Nanobody design against a Bacteroidota HTH hxlR-type domain-containing protein

The target is an HTH hxlR-type domain-containing protein from Bacteroidota, possibly just one domain of it: MLSIKDALEAVEGRWKLLILYSLCSGPKRFSEIGREVAGITDKTLAKELKALQANKLIKRDVYDTSPPTVEYTITKHGRSLNKVLYELWNWGLAHRKEVIGK

The starting nanobody, numbered sequentially rather than by an antibody scheme, is: QVQLVETGGGLVQAGGSLRLSCAASGRSISGYAVAWFRQAPGTEREFVALITKNGRTHYADSVKGRFVISRDNDKNMAYLQMNSLKSEDTAIYYCGALFDFLIALPVEADELQYWGQGTQVTVSS

Computed backbone of the complex, before any changes:
Amino acid sequence: MLSIKDALEAVEGRWKLLILYSLCSGPKRFSEIGREVAGITDKTLAKELKALQANKLIKRDVYDTSPPTVEYTITKHGRSLNKVLYELWNWGLAHRKEVIGK
Amino acid sequence: QVQLVETGGGLVQAGGSLRLSCAASGRSISGYAVAWFRQAPGTEREFVALITKNGRTHYADSVKGRFVISRDNDKNMAYLQMNSLKSEDTAIYYCGALFDFLIALPVEADELQYWGQGTQVTVSS
Repeated sequence: MLSIKDALEAVEGRWKLLILYSLCSGPKRFSEIGREVAGITDKTLAKELKALQANKLIKRDVYDTSPPTVEYTITKHGRSLNKVLYELWNWGLAHRKEVIGK
Repeated sequence: QVQLVETGGGLVQAGGSLRLSCAASGRSISGYAVAWFRQAPGTEREFVALITKNGRTHYADSVKGRFVISRDNDKNMAYLQMNSLKSEDTAIYYCGALFDFLIALPVEADELQYWGQGTQVTVSS
């Protein structure tokens, strides 16, 4: 049961999957993600990025530039969620038929 | 289950063109990205091109400008138009599909959920 709870918490909410989707096109800085994820505030984006990083779904790299450059990248672990979402989507289709009928 | 079948492979002279088709059955491909990979003897499968469910395309550098991927969801088909063929394009070409939600480029072969059996393309001098 803890493994399922951990998986649900890793992707729950309005923003985590949208942020991961934005990062699928390549590494991005904070402001770039904020522009692509419509409606997210900077405060919420910072919170969500920390959660995604803690679950190793993204990585944060700091480059020694002037000023310092920070980039976020979806990890291989983050990309692996695609197969999980596919199976959940399939289950949801079967579930809808069971609840609503055909 | 999605079944994929490639057609259109064959022998072609360098500089020539060939159009591969990928026919899907069992399920509509409208929710999937479709990709082409190729494999020469003694190598791993190499990414060639991908088209998203919304029609956005991506190419390996080695084929950019020469190959064009397209899709026709109504016919449940995807296509790879290969122009200006070179000997290094000789390979078995595979179409594959994956659920189009979290797709980061380049796509790895182990991320594809369905594969065709492949079609041979041979480019001769």

Every structure and effect reported here comes from computer prediction, not from measurement.

The first candidate is L102I. The binder's Leu102, in CDR3, nestles among the target's helical residues Leu20, Tyr21, Cys24, Leu81, Asn82 and Leu85, and its backbone hydrogen-bonds to Asn82. With this change, predicted affinity falls sharply. Isoleucine keeps these contacts except Tyr21, while the binder's Tyr114 gains packing on target Tyr86. Branching nearer the backbone probably fits this hydrophobic patch less well. The starting sequence remains the working design.

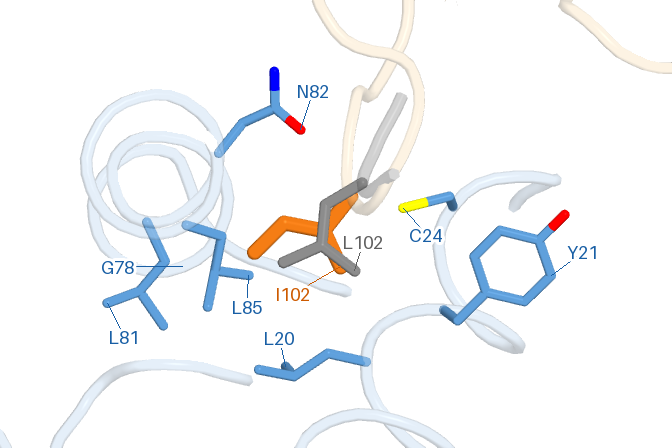
L102I beside target Leu20, Tyr21, Cys24 and Leu85, with the old side chain gray, the new one orange and target residues blue. Throughout, dashed lines are the polar contacts of just the one model drawn; only those that persist from model to model count as bonds in the text.

The next candidate combines Y32S, F99Y and A104P. In CDR1, Tyr32 packs against and hydrogen-bonds to target Tyr86. In CDR3, Phe99 lies against target Leu85, Tyr86 and Trp89, with a backbone hydrogen bond to Asn82, and Ala104 touches target Cys24 and Arg79. This variant is predicted to bind far less tightly than the working design. Ser32 makes no lasting contact, Tyr99 trades Leu85 and Trp89 for Lys83, and Pro104 loses Cys24. The binder's Phe101 picks up Tyr86 and Trp89, and its Arg27 loses a hydrogen bond to target Asn90. Disturbed aromatic packing may be responsible, but no single change can be blamed.

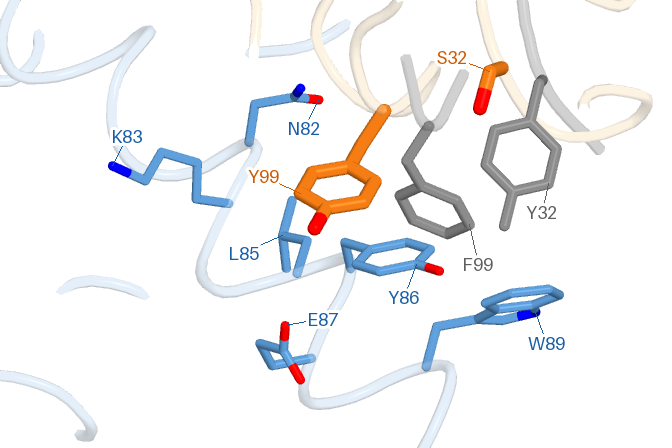
F99Y and Y32S with target Lys83, Leu85, Tyr86 and Trp89.

L102T replaces the leucine that rests on the target's patch around Leu20, Tyr21 and Leu85. The computed verdict is strongly detrimental. No reliable binding arrangement emerges, so there are no new contacts to inspect. Threonine branches near the backbone like isoleucine but is smaller and polar, so it probably fills the patch even less well.

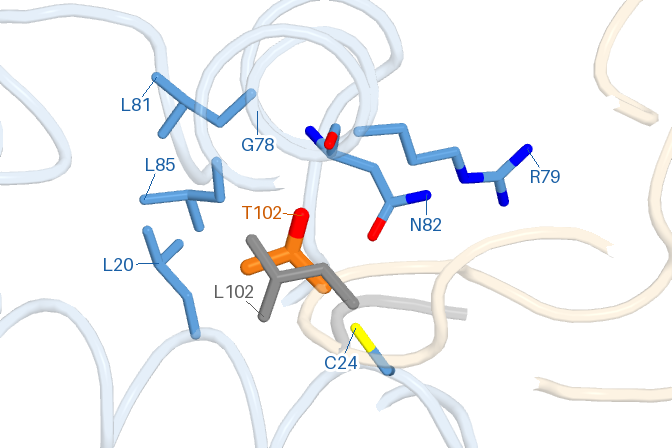
L102T with target Leu20, Cys24, Leu81 and Leu85.

F99P, A104L and D110E come together, all in CDR3. Phe99 covers target Leu85, Tyr86 and Trp89, Ala104 sits against Cys24 and Arg79, and Asp110 forms a salt bridge with Lys76. Modified this way, the binder's predicted affinity drops steeply. The model cannot place it with confidence. Losing the aromatic ring or crowding the alanine's site could each contribute, but the effects cannot be separated.

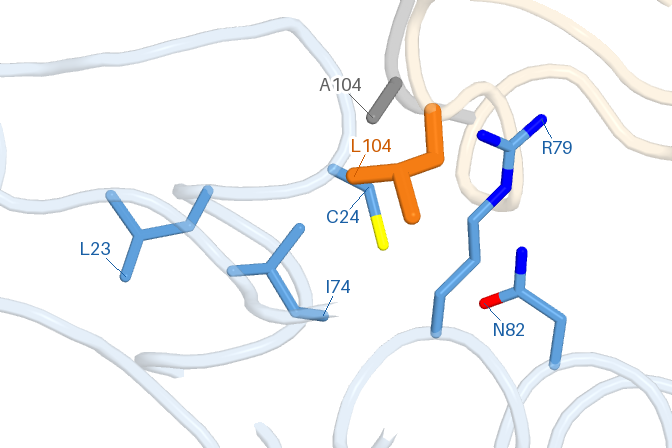
A104L with target Cys24, Ile74, Arg79 and Asn82.

L112I alters a CDR3 residue that has no consistent contact with the target. The variant is predicted to bind more tightly and becomes the working design. Ile112 also stays clear of the target, but its neighbor Gln113 gains packing against target Lys83. The benefit is probably indirect, perhaps through the way the loop is held.

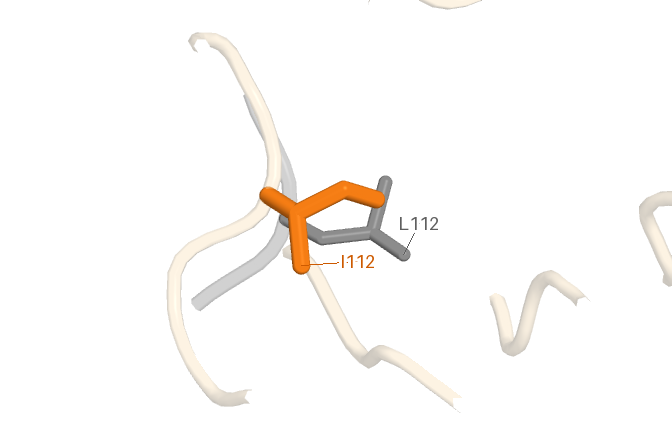
L112I, with no target residue near enough to be drawn.

Q113N shortens that neighboring glutamine, which touches target Lys83 and Tyr86. The computed verdict is that it makes little difference, and the working design stays as it is. Asn113 keeps Tyr86 and loses Lys83. This suggests that the Lys83 contact is worth little by itself and may not explain the gain from L112I.

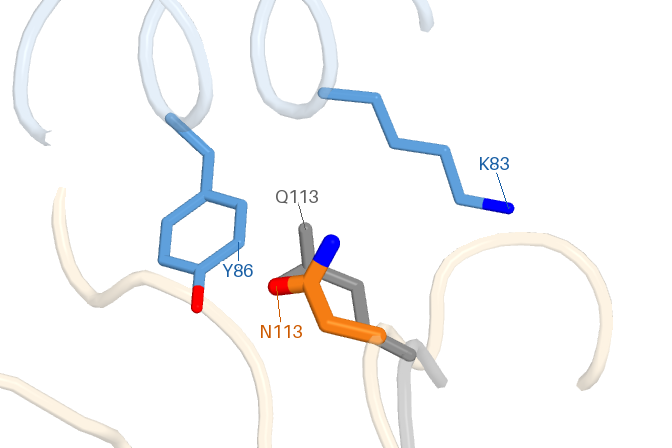
Q113N with target Lys83 and Tyr86.

F99P alone removes the binder's ring from target Leu85, Tyr86 and Trp89, at a position whose backbone bonds to Asn82. Predicted affinity falls a long way. No dependable complex is modelled. Proline offers much less surface than phenylalanine and restricts the backbone, and either could matter here. This change may have been enough to undermine the earlier combination that contained it.

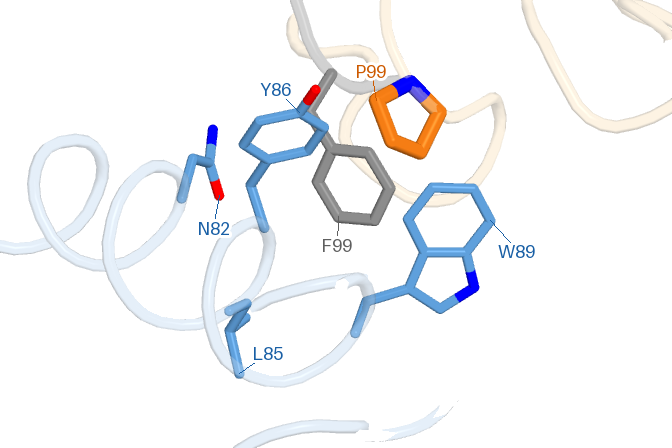
F99P with target Asn82, Leu85, Tyr86 and Trp89.

F99M puts methionine in place of the same phenylalanine on target Leu85, Tyr86 and Trp89. The variant is expected to bind much less tightly than the working design. Its placement on the target is uncertain. Methionine is hydrophobic and leaves the backbone free, so the site seems to call for a flat, rigid ring as well as a nonpolar surface.

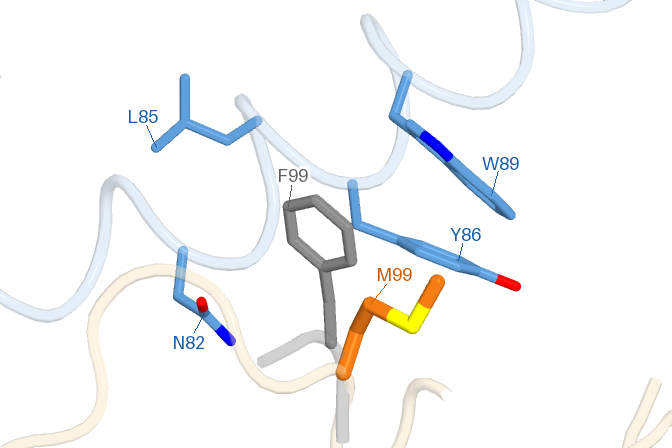
F99M with target Asn82, Leu85, Tyr86 and Trp89.

R27Y changes the CDR1 arginine that hydrogen-bonds to target Tyr86 and Asn90 and lies along Trp89. The computed verdict is detrimental. Tyr27 finds no stable contact, and the binder's Gln113 loses target Lys83. Arginine's long, flexible side chain can rest on an aromatic ring while donating hydrogen bonds, which the stiffer tyrosine apparently cannot do from here.

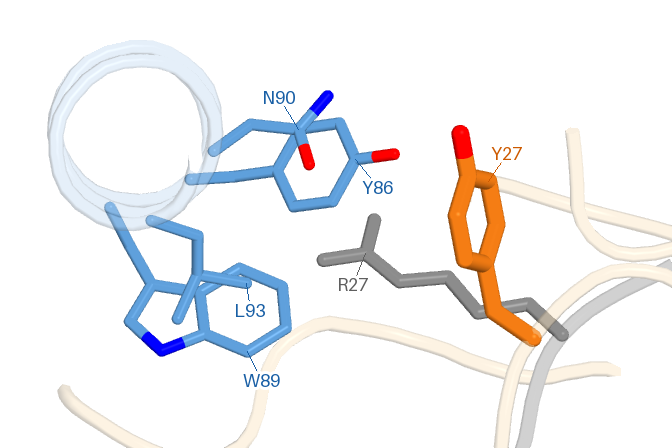
R27Y with target Tyr86, Trp89, Asn90 and Leu93.

The next candidate joins F99P, A104P and Q113D. Phe99 packs on target Leu85, Tyr86 and Trp89, Ala104 on Cys24 and Arg79, and Gln113 on Lys83 and Tyr86. With these changes, modelled affinity declines heavily. Asp113 forms a salt bridge with Lys83, but Pro99 packs only on Tyr86 and Pro104 only on Arg79. The binder's Phe101 gains Tyr86, Trp89 and a backbone bond to Asn82. Meanwhile its Arg27 leaves Trp89, and its Pro106 and Tyr114 lose hydrogen bonds to Arg79 and Tyr86, respectively. The new charge pair seems unable to make up for this rearrangement.

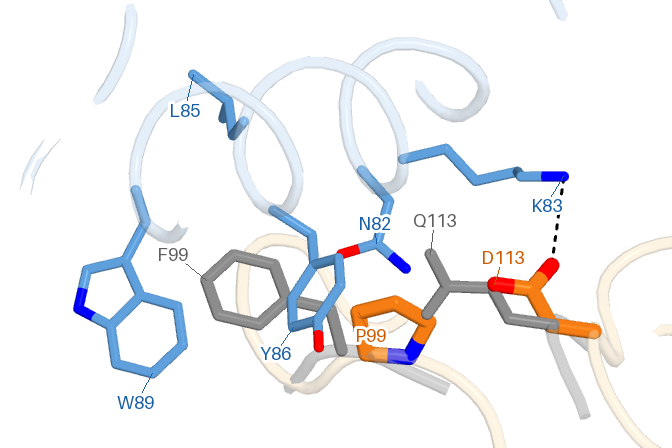
F99P and Q113D with target Lys83, Leu85, Tyr86 and Trp89.

D110N neutralizes the binder aspartate that pairs with target Lys76 and, in the working design, makes a backbone hydrogen bond to Lys83. The variant is predicted to bind far more weakly. Asn110 only grazes Lys83, and the salt bridge is gone. The binder's Pro106 loses Arg79 and its Gln113 loses Lys83, although Phe101 gains a backbone bond to Asn82. Asparagine is nearly the same size as aspartate, so the charge is probably what anchors this part of CDR3.

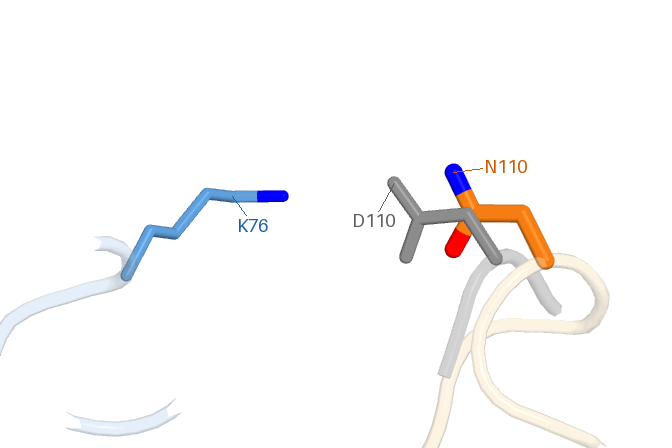
D110N with target Lys76.

Y32L, R56A and F99P form the next candidate. Tyr32 packs on and bonds to target Tyr86, Arg56 in CDR2 has no regular target contact, and Phe99 rests on Leu85, Tyr86 and Trp89. The computed verdict is heavily unfavorable. Leu32 keeps only the packing, Ala56 stays out of contact, and Pro99 loses Leu85 and Trp89. The binder's Phe101 again picks up Asn82, Tyr86 and Trp89, while its Arg27 loses Tyr86 and Trp89 and its Pro106 loses Arg79. F99P is damaging alone, so little can be learned about the other two changes.

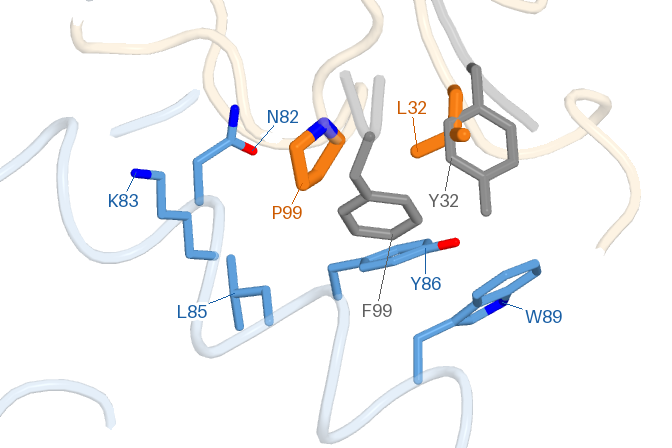
F99P and Y32L with target Asn82, Leu85, Tyr86 and Trp89.

F99H, L105N and D110F all fall in CDR3. Phe99 sits on target Leu85, Tyr86 and Trp89, Leu105 just brushes Cys24, and Asp110 engages Lys76 and Lys83. Through these changes, predicted affinity falls markedly. No trustworthy binding mode appears. A smaller, more polar ring at 99 and the missing charge at 110 are both plausible causes, though neither is isolated here.

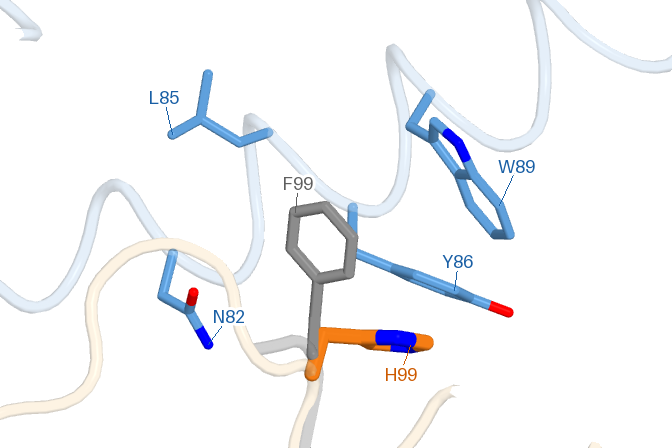
F99H with target Asn82, Leu85, Tyr86 and Trp89.

P106W replaces the CDR3 proline whose backbone hydrogen-bonds to target Arg79. The variant is expected to bind much less tightly than the working design. Trp106 makes only glancing contact with Arg79. The binder's Asp110 and Gln113 both lose their contacts with target Lys83, while Phe101 gains a backbone bond to Asn82. Proline probably holds the loop in a shape that a bulky, less constrained residue does not preserve.

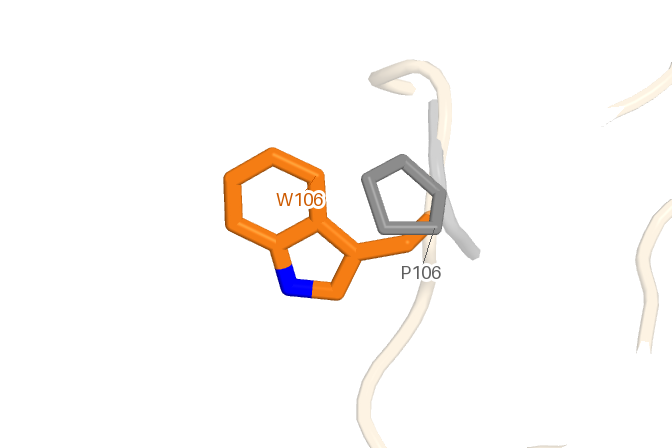
P106W, with no target residue close enough to be shown.

I103V trims a CDR3 isoleucine that lightly touches target Cys24. The computed verdict is beneficial, and the change joins L112I in the working design. Val103 touches Cys24 just as lightly, so the contacts do not explain the gain.

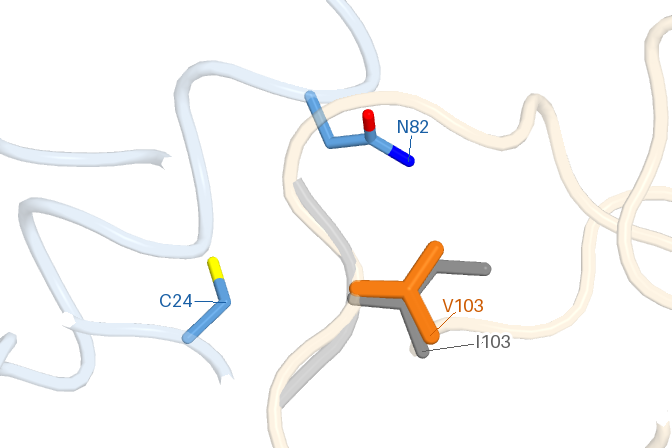
I103V with target Cys24 and Asn82.

The next candidate combines G31N, Y32F and Q113N. In CDR1, Gly31 has no persistent target contact, while Tyr32 packs on and hydrogen-bonds to target Tyr86. In CDR3, Gln113 now touches only Tyr86. With these changes, predicted affinity rises, and all three enter the working design. Asn31 reaches target Trp89, Phe32 keeps the Tyr86 packing without the hydrogen bond, and Asn113 stays on Tyr86. Q113N alone was about neutral in an earlier working design, which points toward the CDR1 pair, but neither of those changes is tested separately.

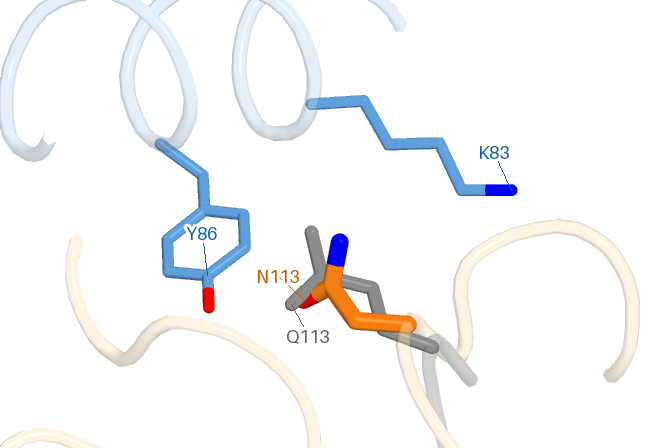
Q113N with target Lys83 and Tyr86.

The best design overall carries G31N, Y32F, I103V, L112I and Q113N. Its interface is modelled with confidence, and it is predicted to bind far more tightly than the starting nanobody: QVQLVETGGGLVQAGGSLRLSCAASGRSISNFAVAWFRQAPGTEREFVALITKNGRTHYADSVKGRFVISRDNDKNMAYLQMNSLKSEDTAIYYCGALFDFLVALPVEADEINYWGQGTQVTVSS

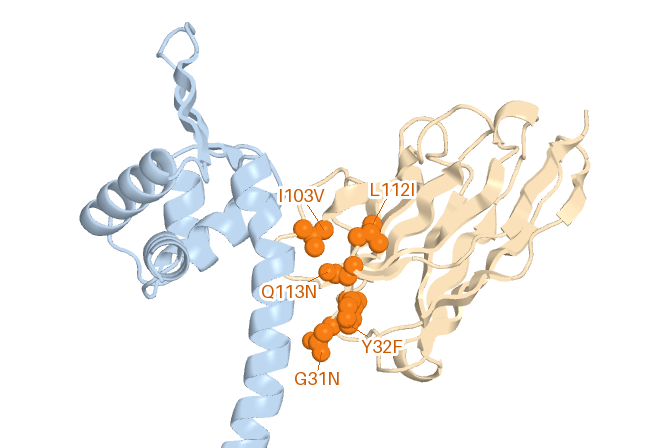
The whole final complex, with the target pale blue, the binder pale orange and the side chains that differ from the start as orange spheres.

The predictions favor a binder that covers the target's hydrophobic helical surface with closely fitted CDR3 side chains. Binder position 102 prefers leucine against target Leu20, Tyr21, Cys24 and Leu85, and position 99 prefers phenylalanine against Leu85, Tyr86 and Trp89. Both make backbone hydrogen bonds to target Asn82. Between them, the binder's Phe101 lies on target Leu17, Tyr21 and Leu85 in the best design.

Around this core, the predictions favor acidic residues facing the target's basic ones. The binder's Asp110 pairs with Lys76, and the best design also pairs Glu108 with Lys76 and Glu111 with Arg79, although those glutamates are never varied. On the CDR1 side, arginine at 27 suits target Tyr86, Trp89 and Asn90. Asn31 and Phe32 are favored as part of a combination, and a hydroxyl at 32 appears dispensable. Conservative changes at the binder's edge or away from the target, as with Val103 and Ile112, can also help.

The changes to avoid, by these predictions, are isoleucine or threonine at 102, proline or methionine at 99, tyrosine at 27, tryptophan in place of Pro106, and loss of the negative charge at 110. Tyrosine or histidine at 99 and replacements for Ala104 appear only in unfavorable combinations, so their individual effects remain uncertain.